Q: The target is the protein component of ribonuclease P from Bacillota, and the binder is a nanobody.

Target sequence: MTFIKGLRLNKEFAEVYNKGGSVVNRFLVLYYLPKDQEYTRVGFSVGKKFGNAVKRNRMKRILREICRLHMKQINKGFNCIIIARPRGAGENYQTIEKSFLKLADKARLLRKEMLDCEIPSDSGDPVLS

Starting nanobody: QVQLVETGGGLVQPGGSLKLSCAASGSTSGINTMGWYRQAPGKQRELVATMFDGGDTYSEDSVKGRFTISRDNAKNTVYLQMNSLKPEDTAVYYCNAKDPSEERGDYWGQGTQVTVSS

In silico complex, binder last:
Amino acid sequence: MTFIKGLRLNKEFAEVYNKGGSVVNRFLVLYYLPKDQEYTRVGFSVGKKFGNAVKRNRMKRILREICRLHMKQINKGFNCIIIARPRGAGENYQTIEKSFLKLADKARLLRKEMLDCEIPSDSGDPVLS
Amino acid sequence: QVQLVETGGGLVQPGGSLKLSCAASGSTSGINTMGWYRQAPGKQRELVATMFDGGDTYSEDSVKGRFTISRDNAKNTVYLQMNSLKPEDTAVYYCNAKDPSEERGDYWGQGTQVTVSS
């Protein structure tokens, strides 16, 4: 079951921009809005200031792939917008991925899997997966 | 640094029309949305309509069909055509612009009063 869906409606974008919180770093801006839902919706924005259509489409593909590969780590119950800042033009996948993970952590969008895999007890209790 | 100037407010009778204008100046190339908000006395500021960078729009249900947001990209200006005005539309109307490429990229105008009264 996927927990990640795309933002599609102008109403959804407007709501996140109007009511959501935001975090920013060198390459990305992340808007996020808690929702009472069993999934998270993610929209992407790469403005004309970023570069030509080829560069903008490449960055959108990078952001989509980052979200796809990390979807198990992303909390459900949010509508989000990820915006690529022009300073990120020309940066590679790994740099943008690191930037995204730092922002997502700051916004508390990353699941805390460590509760299930926290330091094993010396008593021999089973480690949860 | 973006400056927003609203014009076009005033006193109008119920059923009347007004057209608000918001001119953006300064470092406007990073703006990805412009929109209109309103605040009636004793109430929270609320979204009215949004214009996205690609030309798509959104309007709240309370004004849908009566208010139309539009733009003139050559002048960095958005408009709010307000038709079939009701007393409940009385508020200060604020223009907003968001530039997510900037840390402080949330800009507001000073507001323009719209009063709908017989």

How does the starting design sit on the target?

A: Every structure and binding outcome here comes from computation, not measurement. Numbering runs sequentially along each chain, without an antibody scheme.

In the binder's CDR2, Phe52, Asp56, Thr57 and Tyr58 cover a helical face of the target comprising Asn10, Lys11, Phe13, Ala14 and Tyr17. Binder Asn32, Thr33 and Lys98 also gather around that tyrosine, while framework Tyr37 and Leu47 meet target Asn18. In CDR1, Ser29 hydrogen-bonds to target Lys49. In CDR3, Pro100 rests on the target's strands at Val29 and Ile83, and Ser101 meets target Arg85 and Pro86.

Q: The first swap in the binder is Asp53 to Glu, in CDR2. What happens?

A: Asp53 only grazes target Lys48. Predicted binding is essentially unchanged, so the starting design stays. The longer glutamate reaches the backbone of Lys48 with a hydrogen bond, but that brings no evident gain.

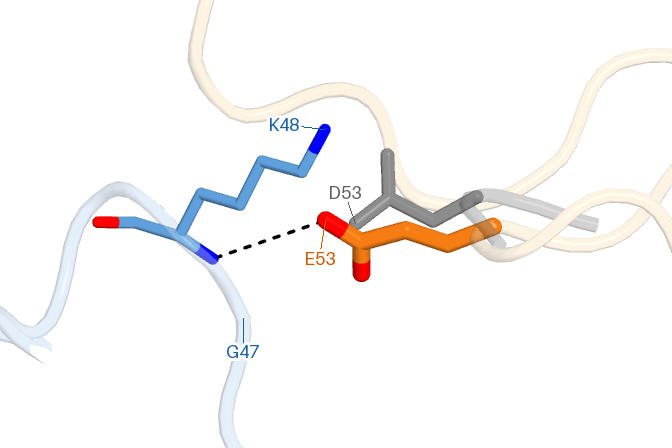
Asp53 to Glu beside target Gly47 and Lys48, with the old side chain gray, the new one orange and target residues blue. Throughout, dashed lines are the polar contacts of just the one model drawn; the discussion ignores those that don't recur across predictions.

Q: And Glu103 to Asn, in CDR3?

A: Glu103 skims target Val24 and Arg85. The design scores about level with the start, and the swap is dropped. Asn103 settles against Val24, apparently too minor a contact to matter.

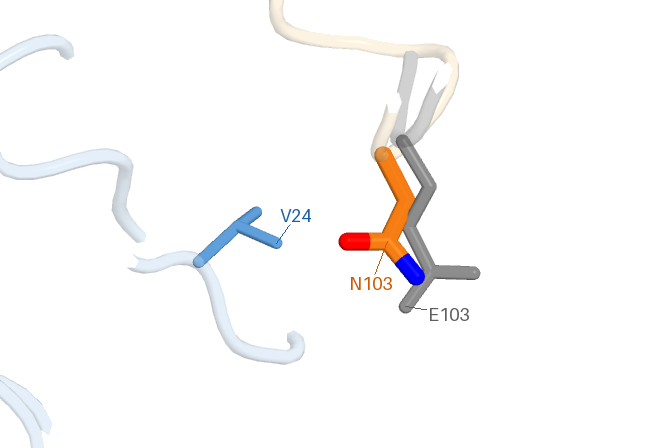
Glu103 to Asn near target Val24.

Q: What about Asn32 to Leu with Tyr58 to Gln?

A: Asn32, in CDR1, hydrogen-bonds to target Tyr17, and Tyr58 lies across target Asn10, Lys11 and Ala14. Predicted binding is sharply reduced from the start. No reliable pose emerges, so the new contacts are unknown. Losing either a polar partner or a broad aromatic face could be responsible.

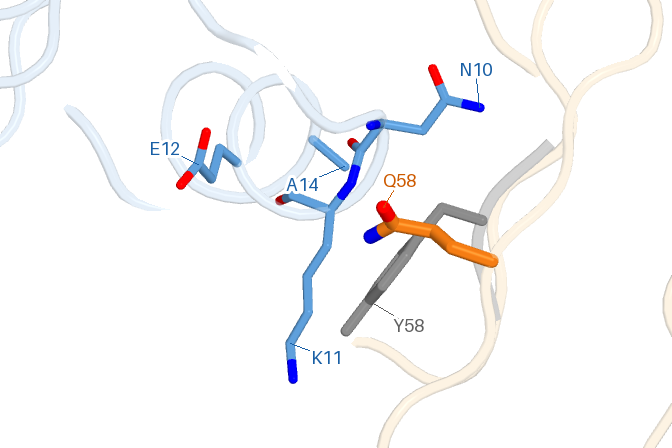
Tyr58 to Gln with target Asn10, Lys11, Glu12 and Ala14.

Q: How does Thr33 to Pro fare?

A: This CDR1 threonine leans on target Tyr17. Predicted affinity rises, making this the best design so far. Pro33 touches the same tyrosine, so the contacts alone don't explain the gain. Proline may stiffen the loop or fit the aromatic ring more snugly.

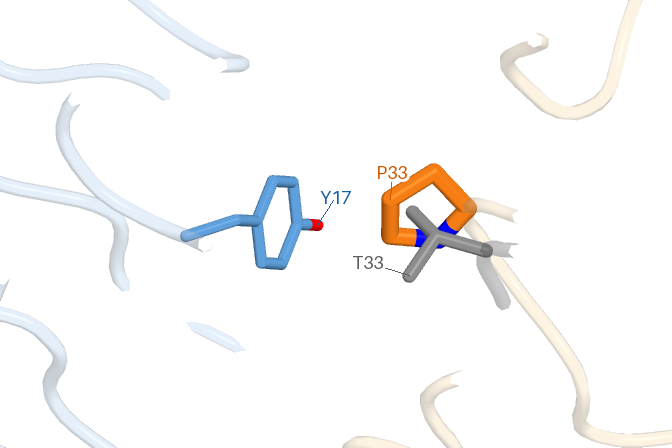
Thr33 to Pro against target Tyr17.

Q: With Pro33 in place, what do Phe52 to Trp and Asp56 to Leu do?

A: Phe52 nestles among target Asn10, Phe13, Ala14 and Tyr17, and Asp56 sits against Asn10. The design is far inferior by the score and is discarded. It cannot be placed on the target with confidence. A larger ring and a hydrophobic replacement for a charged group arrive together, so this design alone cannot assign blame.

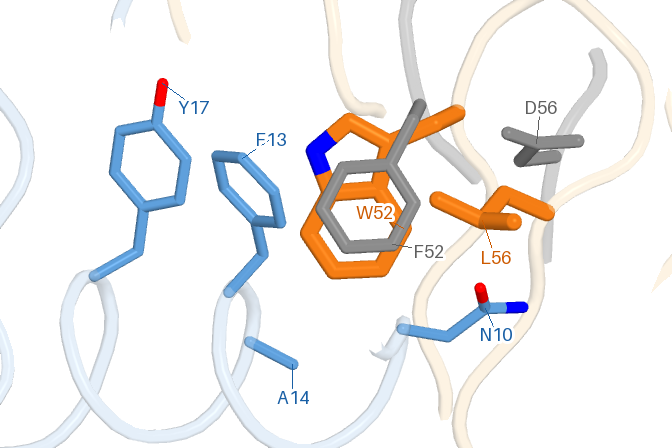
Phe52 to Trp and Asp56 to Leu with target Asn10, Phe13, Ala14 and Tyr17.

Q: Suppose Asp53 to Glu comes paired with Pro100 to Val?

A: In the best design so far, Asp53 forms a salt bridge with target Lys48, and Pro100 contacts target Tyr31 and Ile83. The new design is predicted to bind more tightly, and both swaps carry forward. Glu53 lies along target Gly47 and Lys48, hydrogen-bonding to the lysine's backbone, while Val100 keeps the Ile83 contact. Glutamate's reach and valine's hydrophobic branches may each help. Glu53 was neutral earlier, but that was without Pro33, so neither swap earns sole credit.

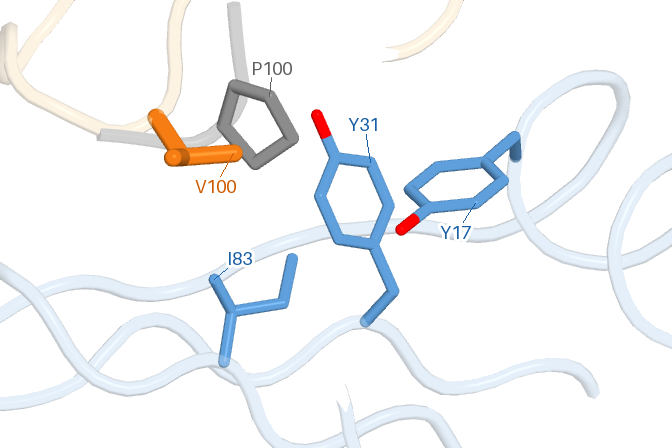
Pro100 to Val with target Tyr17, Tyr31 and Ile83.

Q: What follows from Pro33 to Thr plus Asp56 to Asn?

A: Pro33 rests on target Tyr17, and Asp56 on target Asn10. The modelled interface deteriorates, so both stay. Each replacement makes only glancing contact with its partner. Undoing the proline plausibly costs something, though losing the charge at 56 may contribute.

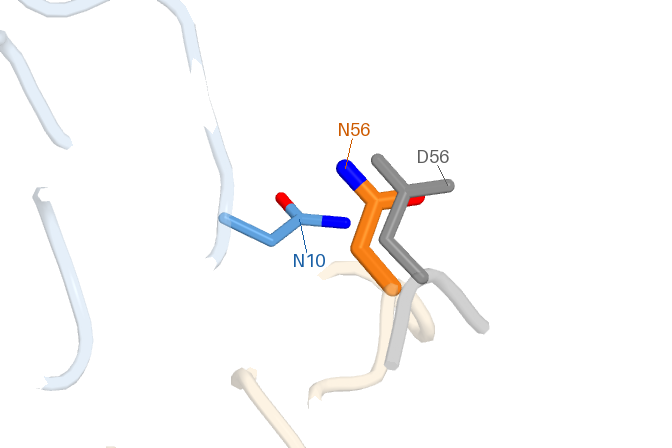
Asp56 to Asn beside target Asn10.

Q: And the neighbouring swaps Asp56 to Pro and Thr57 to Ile?

A: Both old residues meet target Asn10, Thr57 through a backbone hydrogen bond. Predicted affinity falls below that of the best design so far. Ile57 preserves the bond, but Pro56 hardly reaches Asn10. That hints at position 56, without isolating it.

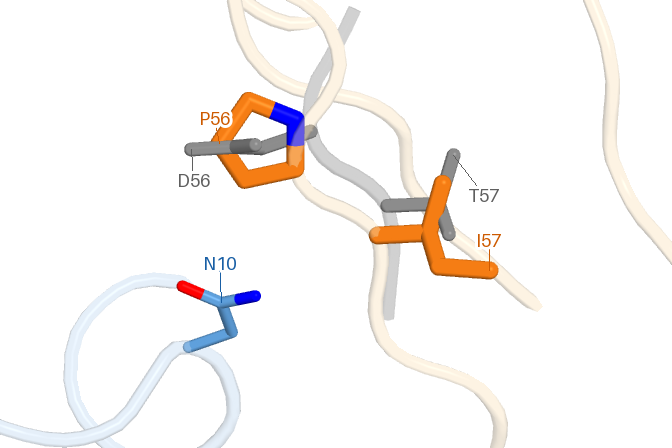
Asp56 to Pro and Thr57 to Ile at target Asn10.

Q: What does Asp56 to Tyr do alone?

A: It replaces the same contact with target Asn10. This design is predicted to bind far more weakly, and Asp56 is retained. There is no trustworthy pose to inspect. Since every design replacing this aspartate has lost ground, the site seems to prefer a small acidic side chain.

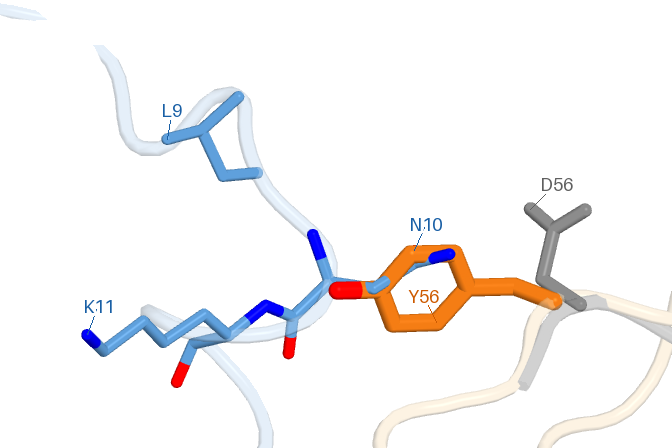
Asp56 to Tyr, laid onto the earlier design's pose, with target Leu9, Asn10 and Lys11.

Q: How about Ser29 to Asp, Thr50 to Met and Val100 to Tyr together?

A: Ser29 touches and hydrogen-bonds to target Lys49, Thr50 in CDR2 just brushes target Ala14, and Val100 sits on target Ile83. The result is superior by the score and becomes the best design so far.

Asp29 makes a salt bridge with Lys49, and Met50 fills in against target Ala14 and Tyr17. Tyr100 spreads over target Val24, Val29, Tyr31 and Ile83, hydrogen-bonding to Tyr31. The backbones of binder Tyr100 and Glu102 now bond to target Arg85, in place of Ser101. Binder Tyr37 loses its bond to target Asn18, and binder Glu103 leaves Val24. Charge pairing and fuller coverage of nonpolar surface probably outweigh those losses, but the credit belongs to the trio.

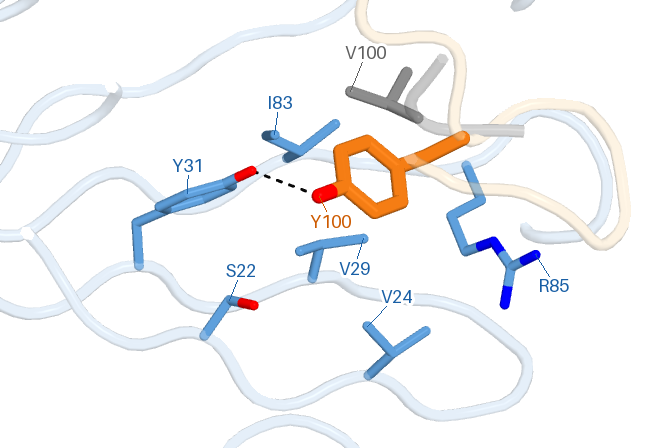
Val100 to Tyr with target Ser22, Val24, Val29, Tyr31, Ile83 and Arg85.

Q: From there, what comes of Thr57 to Gln, Ser101 to Tyr and Asp106 to Met?

A: Thr57 has its backbone bond to target Asn10. Ser101 contacts target Lys49 and Pro86, hydrogen-bonding to the lysine, and Asp106 in CDR3 grazes target Tyr31. Predicted binding is reduced, and none is kept.

Gln57 holds the backbone bond, and Met106 finds no stable partner. Tyr101 trades the Lys49 hydrogen bond for a backbone bond to target Arg85. Although binder Tyr37 and Glu103 regain contacts, Tyr100 loses target Val24, Val29 and its bond to Tyr31. Perhaps a bulky neighbour unseats it.

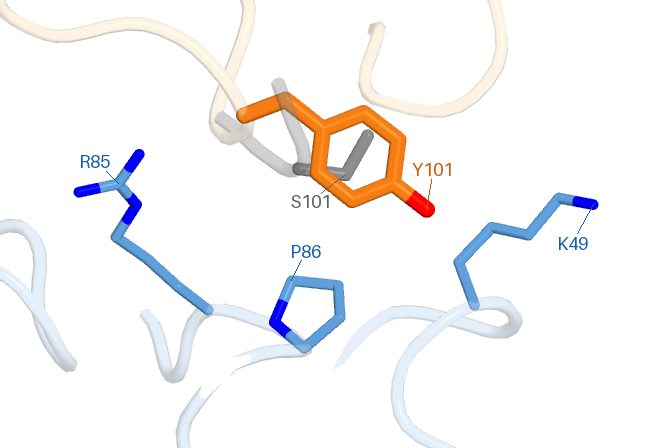
Ser101 to Tyr with target Lys49, Arg85 and Pro86.

Q: What about Phe52 to Trp by itself?

A: Phe52 still covers target Asn10, Phe13, Ala14 and Tyr17. Predicted affinity holds roughly steady, so phenylalanine stays. Tryptophan covers the same residues, though binder Asn32 loses a hydrogen bond to target Ser45 and Tyr100 slips off target Val24. Either ring seems acceptable, which makes Leu56 the likelier culprit in the earlier pair.

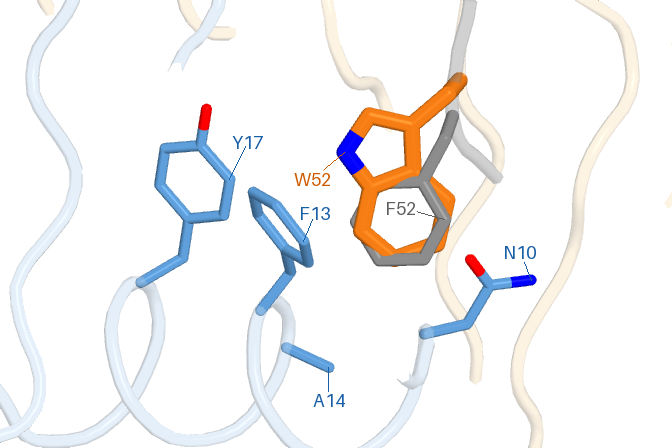
Phe52 to Trp with target Asn10, Phe13, Ala14 and Tyr17.

Q: And Asp106 to Asn?

A: Asp106 has only a faint contact with target Tyr31. The score is much the same, and the swap is not adopted. Asn106 makes no lasting contact, and Tyr100 again loses target Val24. The charge at this fringe position appears dispensable.

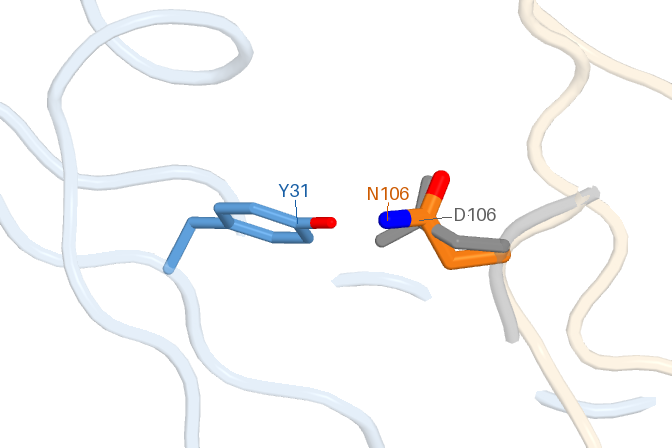
Asp106 to Asn near target Tyr31.

Q: How do Asp29 to Leu and Ser101 to Gln fare?

A: Both old residues hold target Lys49, by a salt bridge and a hydrogen bond respectively, and Ser101 also touches target Pro86. This design is predicted to bind more weakly than the best design so far. Leu29 offers Lys49 only a backbone hydrogen bond, while Gln101 keeps Pro86 and bonds through its backbone to target Arg85. Binder Tyr37 regains target Asn18, but binder Asn32, Glu53 and Asp56 shed contacts. A poorer polar setting for the lysine is a plausible cause.

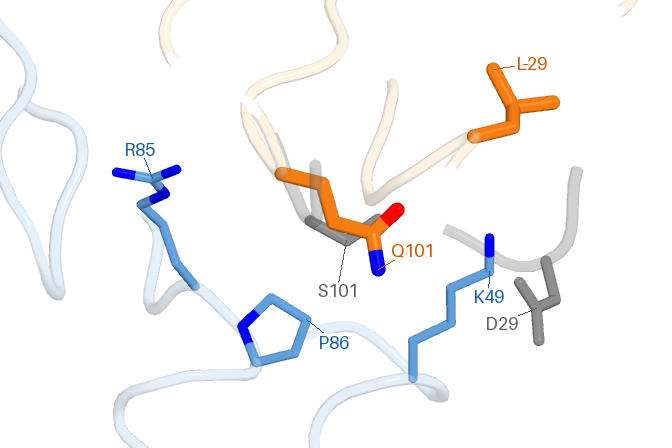
Ser101 to Gln and Asp29 to Leu with target Lys49, Arg85 and Pro86.

Q: What happens with Glu53 to Phe?

A: Glu53 runs along target Gly47 and Lys48 and bonds to the latter's backbone. Predicted affinity falls, so glutamate remains. Phe53 retains only the Gly47 contact, presumably because its ring cannot replace a carboxylate's hydrogen bond or complement the nearby positive charge as well.

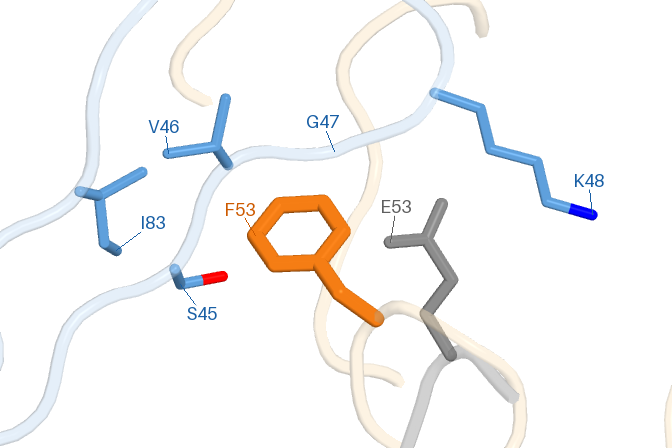
Glu53 to Phe with target Ser45, Val46, Gly47, Lys48 and Ile83.

Q: And Asp29 to Ser, Gly30 to Glu and Tyr58 to Phe?

A: Asp29 pairs with target Lys49, which Gly30 scarcely reaches, and Tyr58 covers target Asn10, Lys11 and Ala14. The modelled interface deteriorates, and the swaps are set aside. Ser29 nearly loses Lys49, while Glu30 touches it and bonds to its backbone. Phe58 keeps the tyrosine's contacts. Binder Tyr37 recovers its hydrogen bond, but Asn32 lets go of target Ser45, and Glu53 of target Lys48. Moving the acid along by one position fails to restore the salt bridge, which may explain the decline.

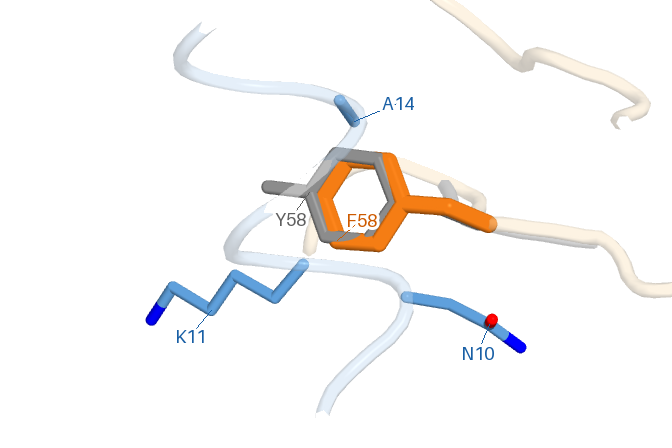
Tyr58 to Phe with target Asn10, Lys11 and Ala14.

Q: What does Thr57 to Asn do?

A: Thr57 hydrogen-bonds to target Asn10. Predicted binding is about unchanged, and threonine stays. Asn57 keeps the bond, as isoleucine and glutamine did, probably because it depends on the backbone alone.

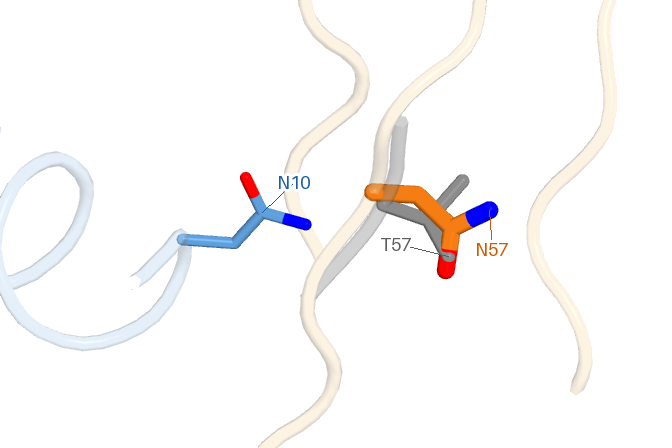
Thr57 to Asn beside target Asn10.

Q: Which design is best overall?

A: It combines Ser29 to Asp, Thr33 to Pro, Thr50 to Met, Asp53 to Glu and Pro100 to Tyr. It is far superior to the start by the score, and its interface is predicted with confidence.

Its sequence: QVQLVETGGGLVQPGGSLKLSCAASGSTDGINPMGWYRQAPGKQRELVAMMFEGGDTYSEDSVKGRFTISRDNAKNTVYLQMNSLKPEDTAVYYCNAKDYSEERGDYWGQGTQVTVSS

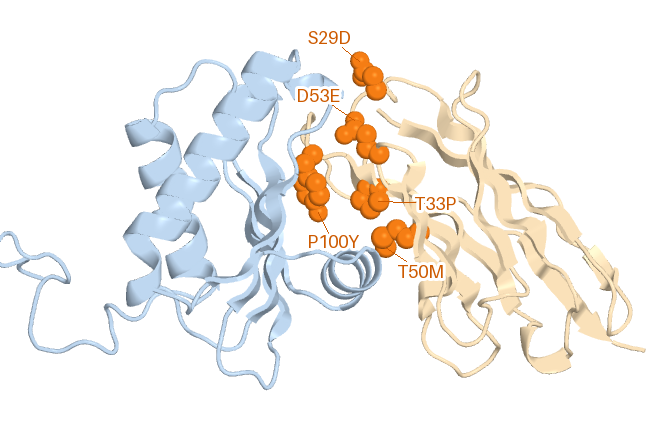
The whole final complex, with the target pale blue, the binder pale orange and side chains that differ from the start as orange spheres.

Q: So what does this target want from a binder?

A: The predictions favor nonpolar coverage of the target helix around Ala14 and Tyr17, supplied by binder Pro33, Met50 and aromatic rings at 52 and 58. At the helix's Asn10 end, they favor binder Asp56 and a backbone hydrogen bond from position 57. On the target's strands, binder Tyr100 suits the hydrophobic patch while bonding to target Tyr31. Around target Lys48 and Lys49, they favor acidic and small polar partners: binder Asp29, Glu53, Glu102 and Ser101. Only Pro33 shows a gain in isolation; the other retained swaps are supported in combination.

The predictions argue against replacing binder Asp56, or putting hydrophobic residues in place of the acids facing the lysines. Designs that enlarge Ser101, or replace Asn32 and Tyr58 together, also fare worse. Asparagine at binder position 57, 103 or 106 appears tolerated but offers no predicted gain.